An antibody and an arginine-rich patch: worked problems in binder design

An arginine stands on a strand in the middle of this site, and both chains of the antibody meet it. The target is a flavin reductase from Micromonosporaceae, or perhaps one domain of it. The binder is an antibody Fv, a heavy and a light variable domain.

Target sequence: MIGREERWRRHVPVRPSYRCRACGLDWPCPDGRLALLIGFRGSRVGLMVYLGSHLARALQELPEVPPTLLVGRFLHWVPRRR

Starting binder: VH: EVQLVESGGGVVQPGGSLRLSCVASGFTVSKSWMNWVRQAPGKGLEWVAFVGIDESSKYYAESVRGRFTISRDDSKNTVFLQMDSLRPEDTAIYYCAKNDDDDDGEYDTPVFAHWGQGTLVTVSS VL: QSALTQPASVSGSPGQSITISCTGTSSDVRSLRFLSWYRQHPGEAPKAIIFDVSKRPSGISNRFSGSKFGNTASLTISGLQAEDEADYYCAARLSGSKYLFGGGTKVTVL

In silico complex, binder last:
Amino acid sequence: MIGREERWRRHVPVRPSYRCRACGLDWPCPDGRLALLIGFRGSRVGLMVYLGSHLARALQELPEVPPTLLVGRFLHWVPRRR
Amino acid sequence: EVQLVESGGGVVQPGGSLRLSCVASGFTVSKSWMNWVRQAPGKGLEWVAFVGIDESSKYYAESVRGRFTISRDDSKNTVFLQMDSLRPEDTAIYYCAKNDDDDDGEYDTPVFAHWGQGTLVTVSS
Amino acid sequence: QSALTQPASVSGSPGQSITISCTGTSSDVRSLRFLSWYRQHPGEAPKAIIFDVSKRPSGISNRFSGSKFGNTASLTISGLQAEDEADYYCAARLSGSKYLFGGGTKVTVL
Repeated sequence: MIGREERWRRHVPVRPSYRCRACGLDWPCPDGRLALLIGFRGSRVGLMVYLGSHLARALQELPEVPPTLLVGRFLHWVPRRR
Repeated sequence: EVQLVESGGGVVQPGGSLRLSCVASGFTVSKSWMNWVRQAPGKGLEWVAFVGIDESSKYYAESVRGRFTISRDDSKNTVFLQMDSLRPEDTAIYYCAKNDDDDDGEYDTPVFAHWGQGTLVTVSS
Repeated sequence: QSALTQPASVSGSPGQSITISCTGTSSDVRSLRFLSWYRQHPGEAPKAIIFDVSKRPSGISNRFSGSKFGNTASLTISGLQAEDEADYYCAARLSGSKYLFGGGTKVTVL
């Protein structure tokens, strides 16, 4: 039942603004964070690699934003699990 | 070939209601971020409302919050602005506006690239 | 109050250059990374003339240029012509997909 219309409602970043495609908030948005935690459950490393790939691109595309703010926005929201 | 055509403006008394329509062609509204922007006579531009691709994502200027509702009908490729509890300061030309985006939904340039001609709303006794 | 401040009017003679400023005063507009400029002739809808601070949409004359320094963006119109007489607005994206317009600047060609 997954059609092309469901693809458009997924909370993924658009370039170069890195807003969420679905909702227009800064990505990762609240709903996007929840979806990522569910989708990457059991693989914190996989999630960090995924977020890091977007962060690397965003650092180049948003050069006026301080890097520490982008790192915080993209990575530091991820819960630690022990 | 992107076109936006607003309609539904008119004269209404304070406290009244109007529903504006923005019919789109040349793109699909359900795959775009859509906005309403207004301009009071002789005044500047004021952003009013936003609807995301996820239609539950709706944001409003504080001046209209709680009185205006943005929505869309995807089968008609149309965006609406329901305006309730209208006040004289809501008198304005209302424009529908679209951000610049690509067909694949991977890029967005934060700019209002396409505007309709506007529809006039007059709130007076 | 608008957090994007523009002068109310600017004038110049044909062939001269003029500059319109747009200053951000809140933390949400401090960077001006995606600032855009719109021209509006009387009775018409606004038209985007600059995006991303300094880029021109297709079909916009290279007489229009944009820049920024600190919290101030600038639109420069070189080789001023009669058709440049219009209202000009800057706009910035805020968080939460909101937009903010400057108060507008009327350009008069003398």

Structures and effects alike are computed, not measured: each reported effect rests on an interface score from a structure prediction model.

The central arginine is R19. Around it lie more arginines (R4, R7, R9, R15, R21), an exposed tryptophan, W8, and a less charged loop from A22 to L25. Binder residues carry the prefix H: or L: for heavy or light chain, and residues without a prefix belong to the target. Numbers simply count along each chain. In the start, H:W33 lies flat against R19, H:D108 forms a salt bridge with it, and L:R93 sits beside it. Each round applies its changes to the running best, which is replaced only when binding is predicted to improve.

Round 1. Problem: The first change is H:D103N, in the third heavy-chain loop, CDR-H3. Is it something I'd regret ordering, binding-wise? Solution: Not really; predicted binding is unchanged, and the running best stays as it is. H:D103 only grazes W8, and H:N103 does the same. Asparagine is close to aspartate in size, so losing the charge probably matters little where contact is this slight.

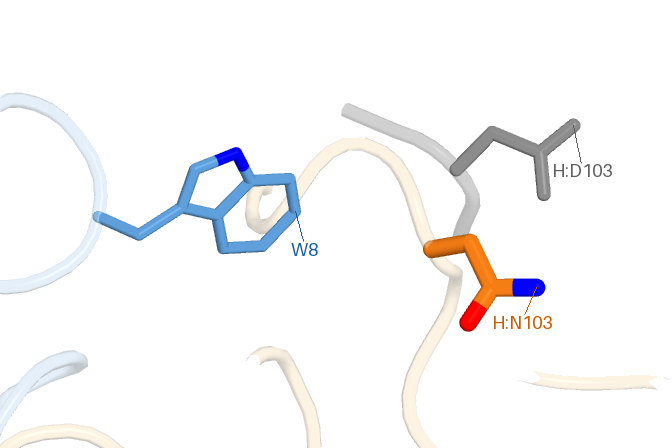
Close-up of H:D103N near target W8, with the old side chain gray, the new one orange and the target's residues blue. Here and below, any dashes link polar atoms that lie close in one sampled model; only those that persist from model to model count as bonds in the text.

Round 2. Problem: Two changes arrive together, H:F50L in CDR-H2 and H:G105L in CDR-H3. Tell me whether H:F50L + H:G105L affects how the binder binds the target. Solution: It seems to: binding is predicted to weaken greatly, so neither change is kept. H:F50 has only light contact with C23 and G24, while the backbone of H:G105 hydrogen-bonds to R21. The model places neither leucine with confidence. A side chain where glycine had none may disturb that backbone contact, but the pair can't be split.

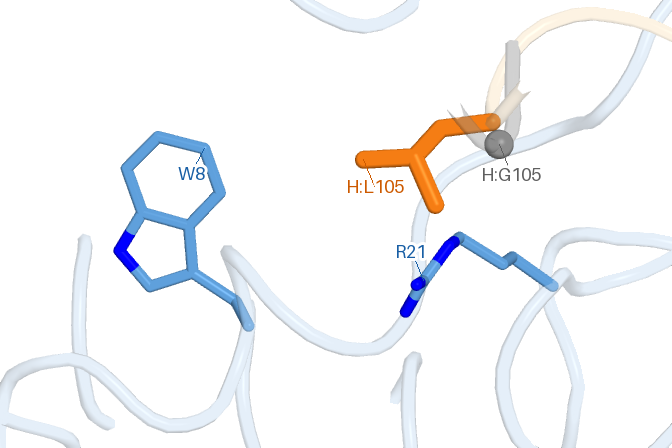
Close-up of H:G105L, drawn with target residues W8 and R21.

Round 3. Problem: Now H:G52I and H:Y59R, both in CDR-H2. Does H:G52I + H:Y59R make this binder a weaker binder of the target? Solution: Yes, much weaker by prediction, and the running best stands. H:Y59 rests on L25, and its side chain hydrogen-bonds to the backbone of C23; H:G52 just brushes A22. Neither new residue has a pose to trust. Arginine brings a charge and no aromatic ring to L25, which may be part of the cost, though H:G52I could share the blame.

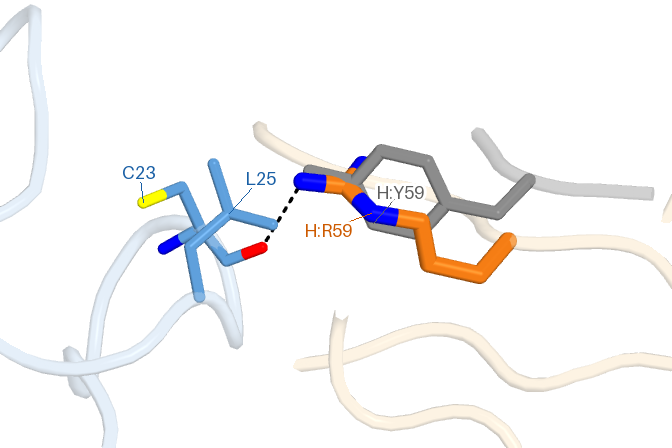
Close-up of H:Y59R, drawn with target residues C23 and L25.

Round 4. Problem: This round pairs H:S57N, in CDR-H2, with H:G105Q, in CDR-H3. Is the pair something I'd regret ordering, binding-wise? Solution: Probably; binding is predicted to get much worse, and both changes are dropped. H:S57 sits against C23, and H:G105 offers its backbone to R21. Neither replacement is placed reliably. As with leucine, the added side chain at H:105 may get in the way of the backbone contact, but H:S57N can't be cleared.

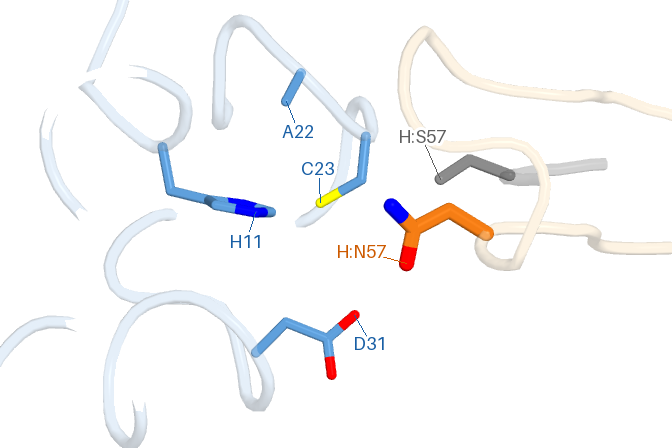
Close-up of H:S57N, drawn with target residues H11, A22, C23 and D31.

Round 5. Problem: The changes are H:G52K, in CDR-H2, and H:G105D, in CDR-H3. Tell me whether H:G52K + H:G105D affects how the binder binds the target. Solution: It seems to: the prediction is far weaker binding, and the running best is unchanged. Two glycines are replaced, one that skims A22 and one whose backbone bonds to R21. The model is unsure of both new side chains. An acid near R21 might look attractive on charge alone, yet it brings no predicted gain here; bulk at either glycine may be the trouble.

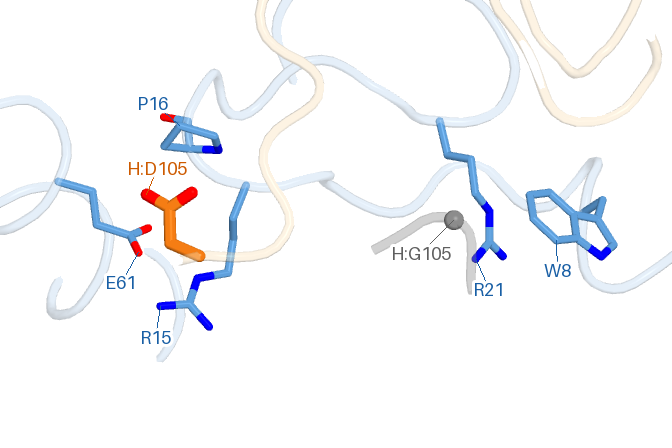
Close-up of H:G105D, laid onto the earlier design's pose, with target residues W8, R15, P16, R21 and E61.

Round 6. Problem: Two CDR-H2 changes are tried, H:I53W and H:S57I. Does H:I53W + H:S57I make this binder a weaker binder of the target? Solution: Yes, much weaker as modelled, so the round is set aside. H:I53 nestles against W8 and R21 while its backbone pairs with that of A22, and H:S57 touches C23. With both changed, no dependable position emerges for either. Tryptophan may simply be too large for the space isoleucine fills, but its effect isn't separated from that of H:S57I.

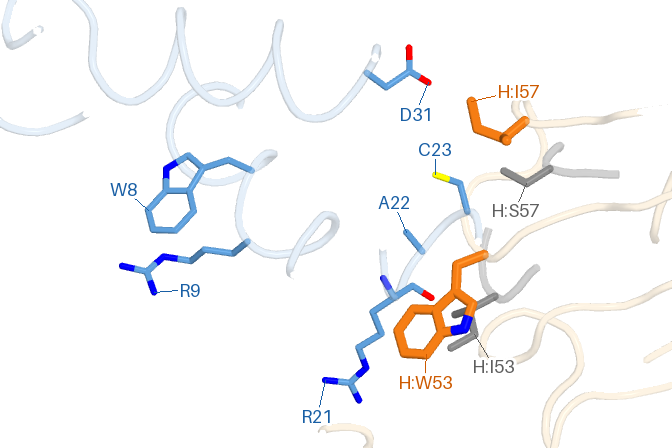
Close-up of H:I53W and H:S57I, drawn with target residues W8, R9, R21, A22, C23 and D31.

Round 7. Problem: Two acids in CDR-H3 are replaced, by H:D104F and H:D108K. Is this pair something I'd regret ordering, binding-wise? Solution: Probably; binding is predicted to get worse, and the running best keeps both acids. H:D104 bonds to R7 through its backbone. H:D108 does more: it lies against V14, pairs backbone to backbone with R15 and forms a salt bridge with R19. The new residues can't be located with confidence. Lysine would likely repel R19 where aspartate attracts it, though H:D104F may contribute too.

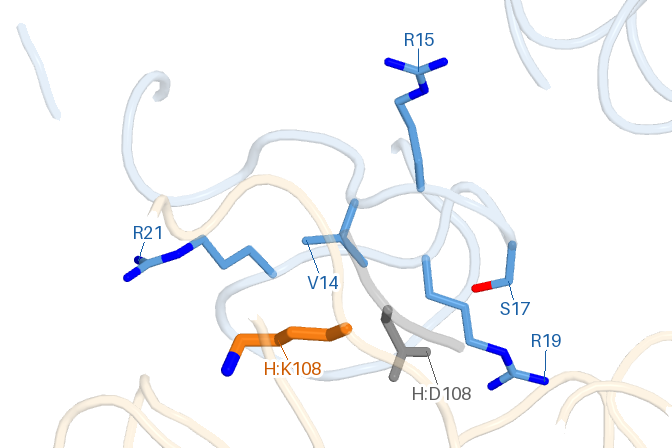
Close-up of H:D108K, drawn with target residues V14, R15, S17, R19 and R21.

Round 8. Problem: H:K31D, in CDR-H1, joins H:Y107R, in CDR-H3. Tell me whether H:K31D + H:Y107R affects how the binder binds the target. Solution: It seems to: binding is predicted to weaken, and neither change carries forward. H:K31 lies along W8, whereas H:D31 merely skims R21. H:Y107 rests on R15, whereas H:R107 puts a second positive charge near it. H:I53 also loses its contact with W8. The lost cover over W8 may explain part of the drop, but the two changes stay entangled.

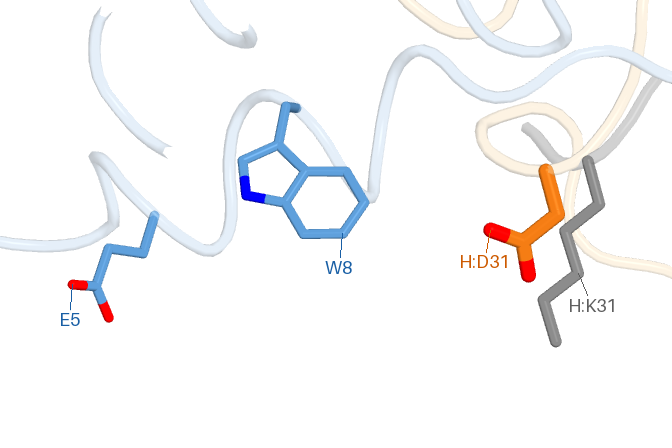
Close-up of H:K31D, drawn with target residues E5 and W8.

Round 9. Problem: The changes are H:W33G, in CDR-H1, and L:G96A, in CDR-L3. Does H:W33G + L:G96A make this binder a weaker binder of the target? Solution: Yes, far weaker by prediction, and the running best stays put. H:W33 spreads over V14, R19, R21 and G24, and its side chain hydrogen-bonds to the backbone of R21. L:G96 only grazes L25. Neither replacement is confidently placed. Glycine has no side chain to cover those residues, which is a likely cause, although L:G96A isn't tested separately.

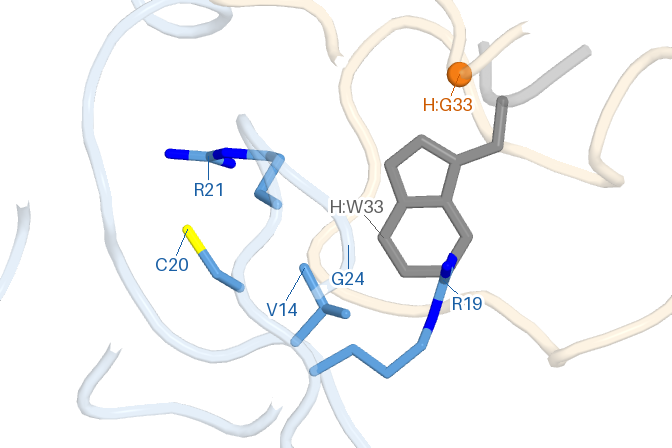
Close-up of H:W33G, drawn with target residues V14, R19, C20, R21 and G24.

Round 10. Problem: A single light-chain change, L:F34R, sits in CDR-L1. Is it something I'd regret ordering, binding-wise? Solution: Probably; binding is predicted to get much worse, and L:F34 stays. Its ring lies against P16, S17 and L62, and the arginine that replaces it finds no trustworthy position. Since this is the only change, the loss belongs to it. A charged side chain is probably a poor stand-in for a greasy ring beside proline and leucine.

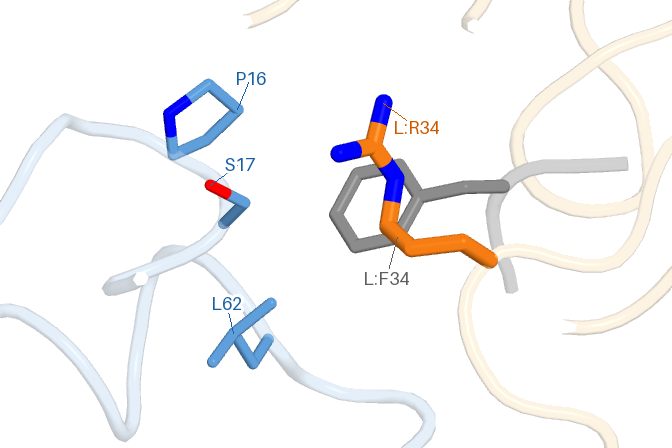
Close-up of L:F34R, drawn with target residues P16, S17 and L62.

Round 11. Problem: H:W33D is made alone, in CDR-H1. Tell me whether it affects how the binder binds the target. Solution: It seems to: the predicted binding falls steeply, and the tryptophan is retained. It had been covering V14, R19, R21 and G24, and the model can't settle where H:D33 goes. An acid among arginines sounds favorable, but charge evidently doesn't make up for the missing aromatic surface, if that is the reason.

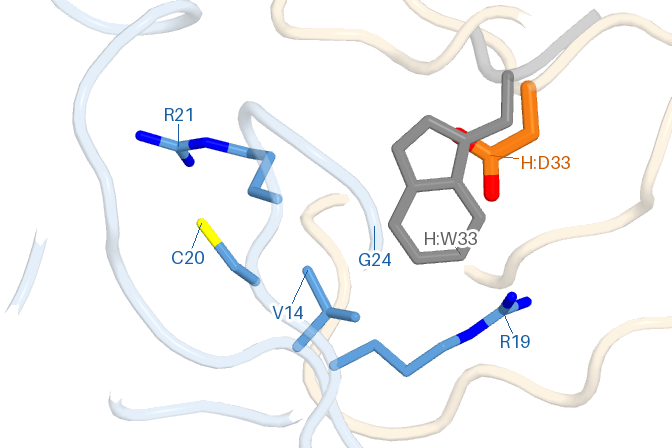
Close-up of H:W33D, laid onto the earlier design's pose, with target residues V14, R19, C20, R21 and G24.

Round 12. Problem: H:I53F, in CDR-H2, comes with H:Y107E, in CDR-H3. Does H:I53F + H:Y107E make this binder a weaker binder of the target? Solution: Yes, weaker by prediction, so both are left out. H:F53 keeps its backbone pairing with A22 and its contact with R21, but leaves W8. H:E107 just brushes V14 and R15. Elsewhere H:K31 comes off W8, H:D54 loses its side contact with A22, and the salt bridge between H:D108 and R19 disappears. Losing that charge pairing is a plausible cost, whichever change triggers it.

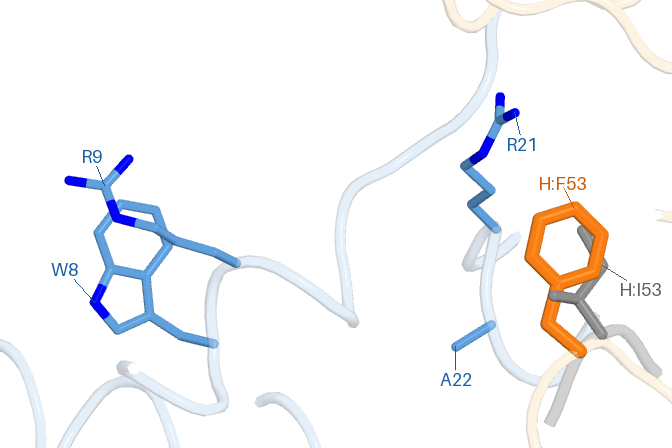
Close-up of H:I53F, drawn with target residues W8, R9, R21 and A22.

Round 13. Problem: The changes are H:G52A, in CDR-H2, and H:Y107R, in CDR-H3. Is this pair something I'd regret ordering, binding-wise? Solution: No, it is predicted to improve binding, and both changes join the running best. H:G52 only grazes A22, while H:A52 settles against C23. H:R107 gives up tyrosine's firmer contact with R15 for light touches on V14, R15 and P16. Alanine's small added surface may help, but the contacts don't show how the credit divides.

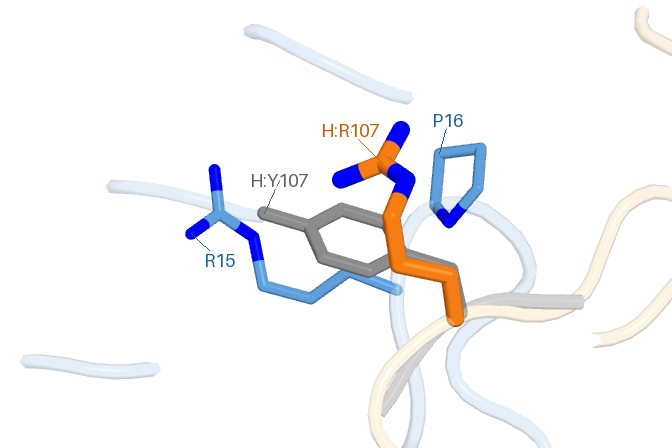
Close-up of H:Y107R, drawn with target residues R15 and P16.

Round 14. Problem: On the updated running best come H:W33R, in CDR-H1, and L:G96L, in CDR-L3. Tell me whether H:W33R + L:G96L affects how the binder binds the target. Solution: It seems to: binding is predicted to weaken greatly, and neither is kept. H:R33 still hydrogen-bonds to the backbone of R21, but loses the broad contact with R19, R21 and G24 and sets like charge beside R19. L:L96 does gain contact with L25. Meanwhile H:E106 loses its backbone pairing with R15, and L:R33 its bond to the backbone of E61. Swapping a ring for a positive charge probably hurts at R19, though the pair is tested only as a pair.

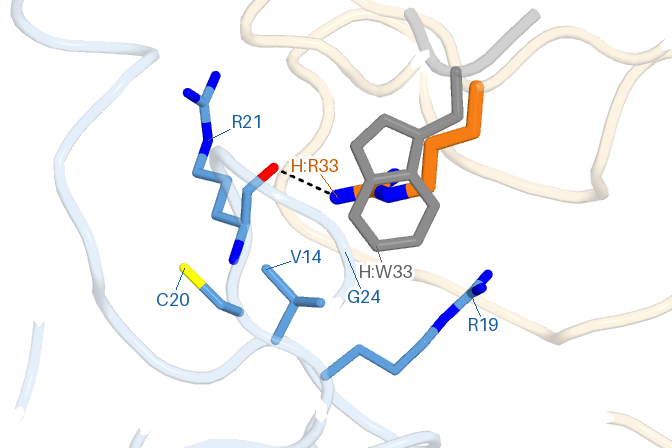
Close-up of H:W33R, drawn with target residues V14, R19, C20, R21 and G24.

Round 15. Problem: H:F50Q, in CDR-H2, is combined with L:G96E, in CDR-L3. Does H:F50Q + L:G96E make this binder a weaker binder of the target? Solution: Yes, much weaker as predicted, and the running best holds. H:F50 lightly touches R19, C23 and G24; H:Q50 reaches only R19. L:E96 keeps a faint touch on L25 but leaves G24. H:W33 loses its bond to the backbone of R21, while H:Y59 gains contact with C23 and H:D108 with R19. These mixed shifts don't fully explain so large a drop.

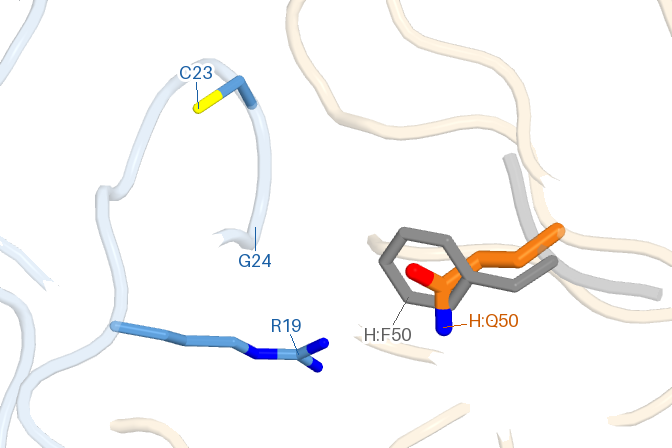
Close-up of H:F50Q, drawn with target residues R19, C23 and G24.

Round 16. Problem: L:R93Y is a single change in CDR-L3. Is it something I'd regret ordering, binding-wise? Solution: No, predicted binding improves, and L:Y93 is carried forward. L:R93 lies on R19 despite their like charges and forms a salt bridge with D26. L:Y93 still covers R19 and hydrogen-bonds to D26. Nearby, H:W33 gains C20, H:P110 gains R19 and H:D108 pairs with the backbone of S17, while H:I53 loses its backbone bond to A22 and L:R33 its bond to E61. Relief from the repulsion at R19 is the likely reason.

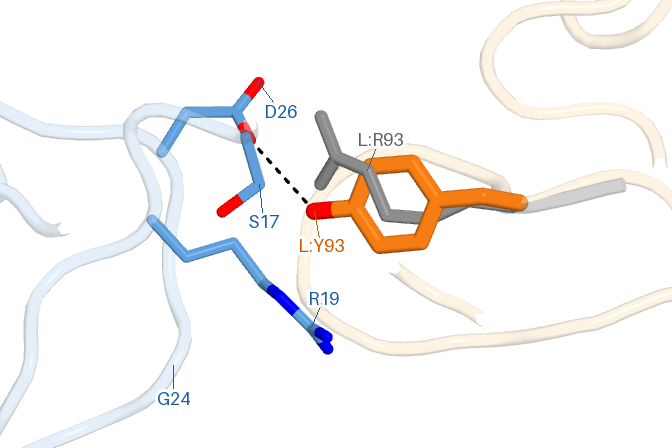
Close-up of L:R93Y, drawn with target residues S17, R19, G24 and D26.

Round 17. Problem: H:W33F, in CDR-H1, meets H:S57F, in CDR-H2. Tell me whether H:W33F + H:S57F affects how the binder binds the target. Solution: It seems to: binding is predicted to improve, and both changes enter the running best. H:F33 stays against R19 and G24 but gives up C20, R21 and the bond to R21's backbone. H:F57 keeps C23 and adds H11, and H:I53 regains its backbone pairing with A22. The larger ring at H:57 may outweigh what the smaller one at H:33 gives up, but the two are not separated.

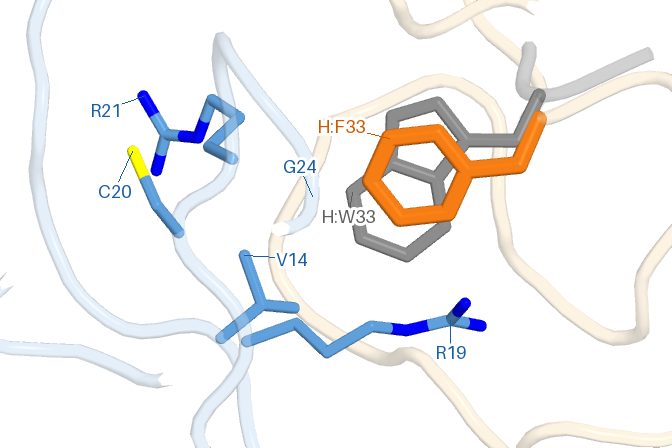
Close-up of H:W33F, drawn with target residues V14, R19, C20, R21 and G24.

The last running best is the overall best. It carries H:W33F, H:G52A, H:S57F, H:Y107R and L:R93Y, and its predicted binding is far stronger than the start's.

Final binder: VH: EVQLVESGGGVVQPGGSLRLSCVASGFTVSKSFMNWVRQAPGKGLEWVAFVAIDESFKYYAESVRGRFTISRDDSKNTVFLQMDSLRPEDTAIYYCAKNDDDDDGERDTPVFAHWGQGTLVTVSS VL: QSALTQPASVSGSPGQSITISCTGTSSDVRSLRFLSWYRQHPGEAPKAIIFDVSKRPSGISNRFSGSKFGNTASLTISGLQAEDEADYYCAAYLSGSKYLFGGGTKVTVL

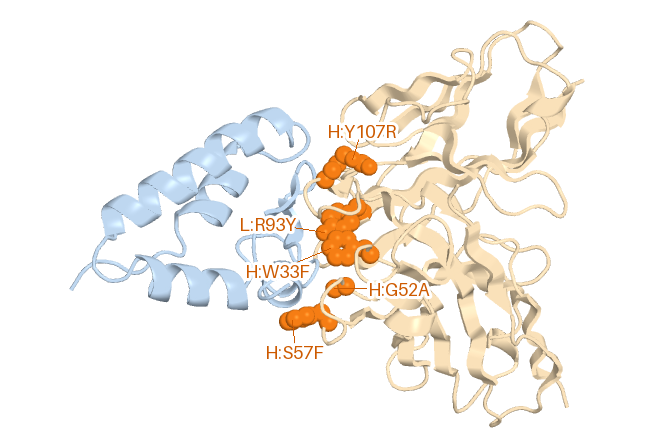
The whole final complex, with the target pale blue, the binder pale orange and the side chains that differ from the start shown as orange spheres.

What this target wants from a binder

The predictions favor aromatic rings over R19 and its neighbors. At H:33, aspartate alone is costly, glycine and arginine fall in losing pairs, and phenylalanine belongs to a winning one. At L:93, tyrosine alone beats arginine, covering R19 without adding charge. At L:34, phenylalanine suits P16, S17 and L62, and arginine does not.

They also favor an acid at H:108, where aspartate pairs with R19; lysine there appears only in a weaker pair. Opposite charge is no cure-all, since aspartate fails at H:33.

In CDR-H2 the lessons keep more doubt. H:52 seems to want something small: alanine is in a winning pair, isoleucine and lysine in losing ones. H:53 looks best left as isoleucine, because both larger rings come in weaker pairs. At H:57 phenylalanine reaches H11 and C23 in a winning pair, while asparagine and isoleucine sit in losing ones. H:F50 and H:Y59 are safest kept, though no change there was tested alone.

H:105 is best left as glycine: leucine, glutamine and aspartate all appear in much weaker pairs, though never alone. H:107 remains open, with arginine in one better pair and one worse. L:G96 can't be judged, and H:D103 tolerates asparagine.

Above all, avoid trading a ring for a charge at H:33 or L:34, be wary of new positive charge beside R19, and be slow to add bulk at the glycines of the heavy-chain loops.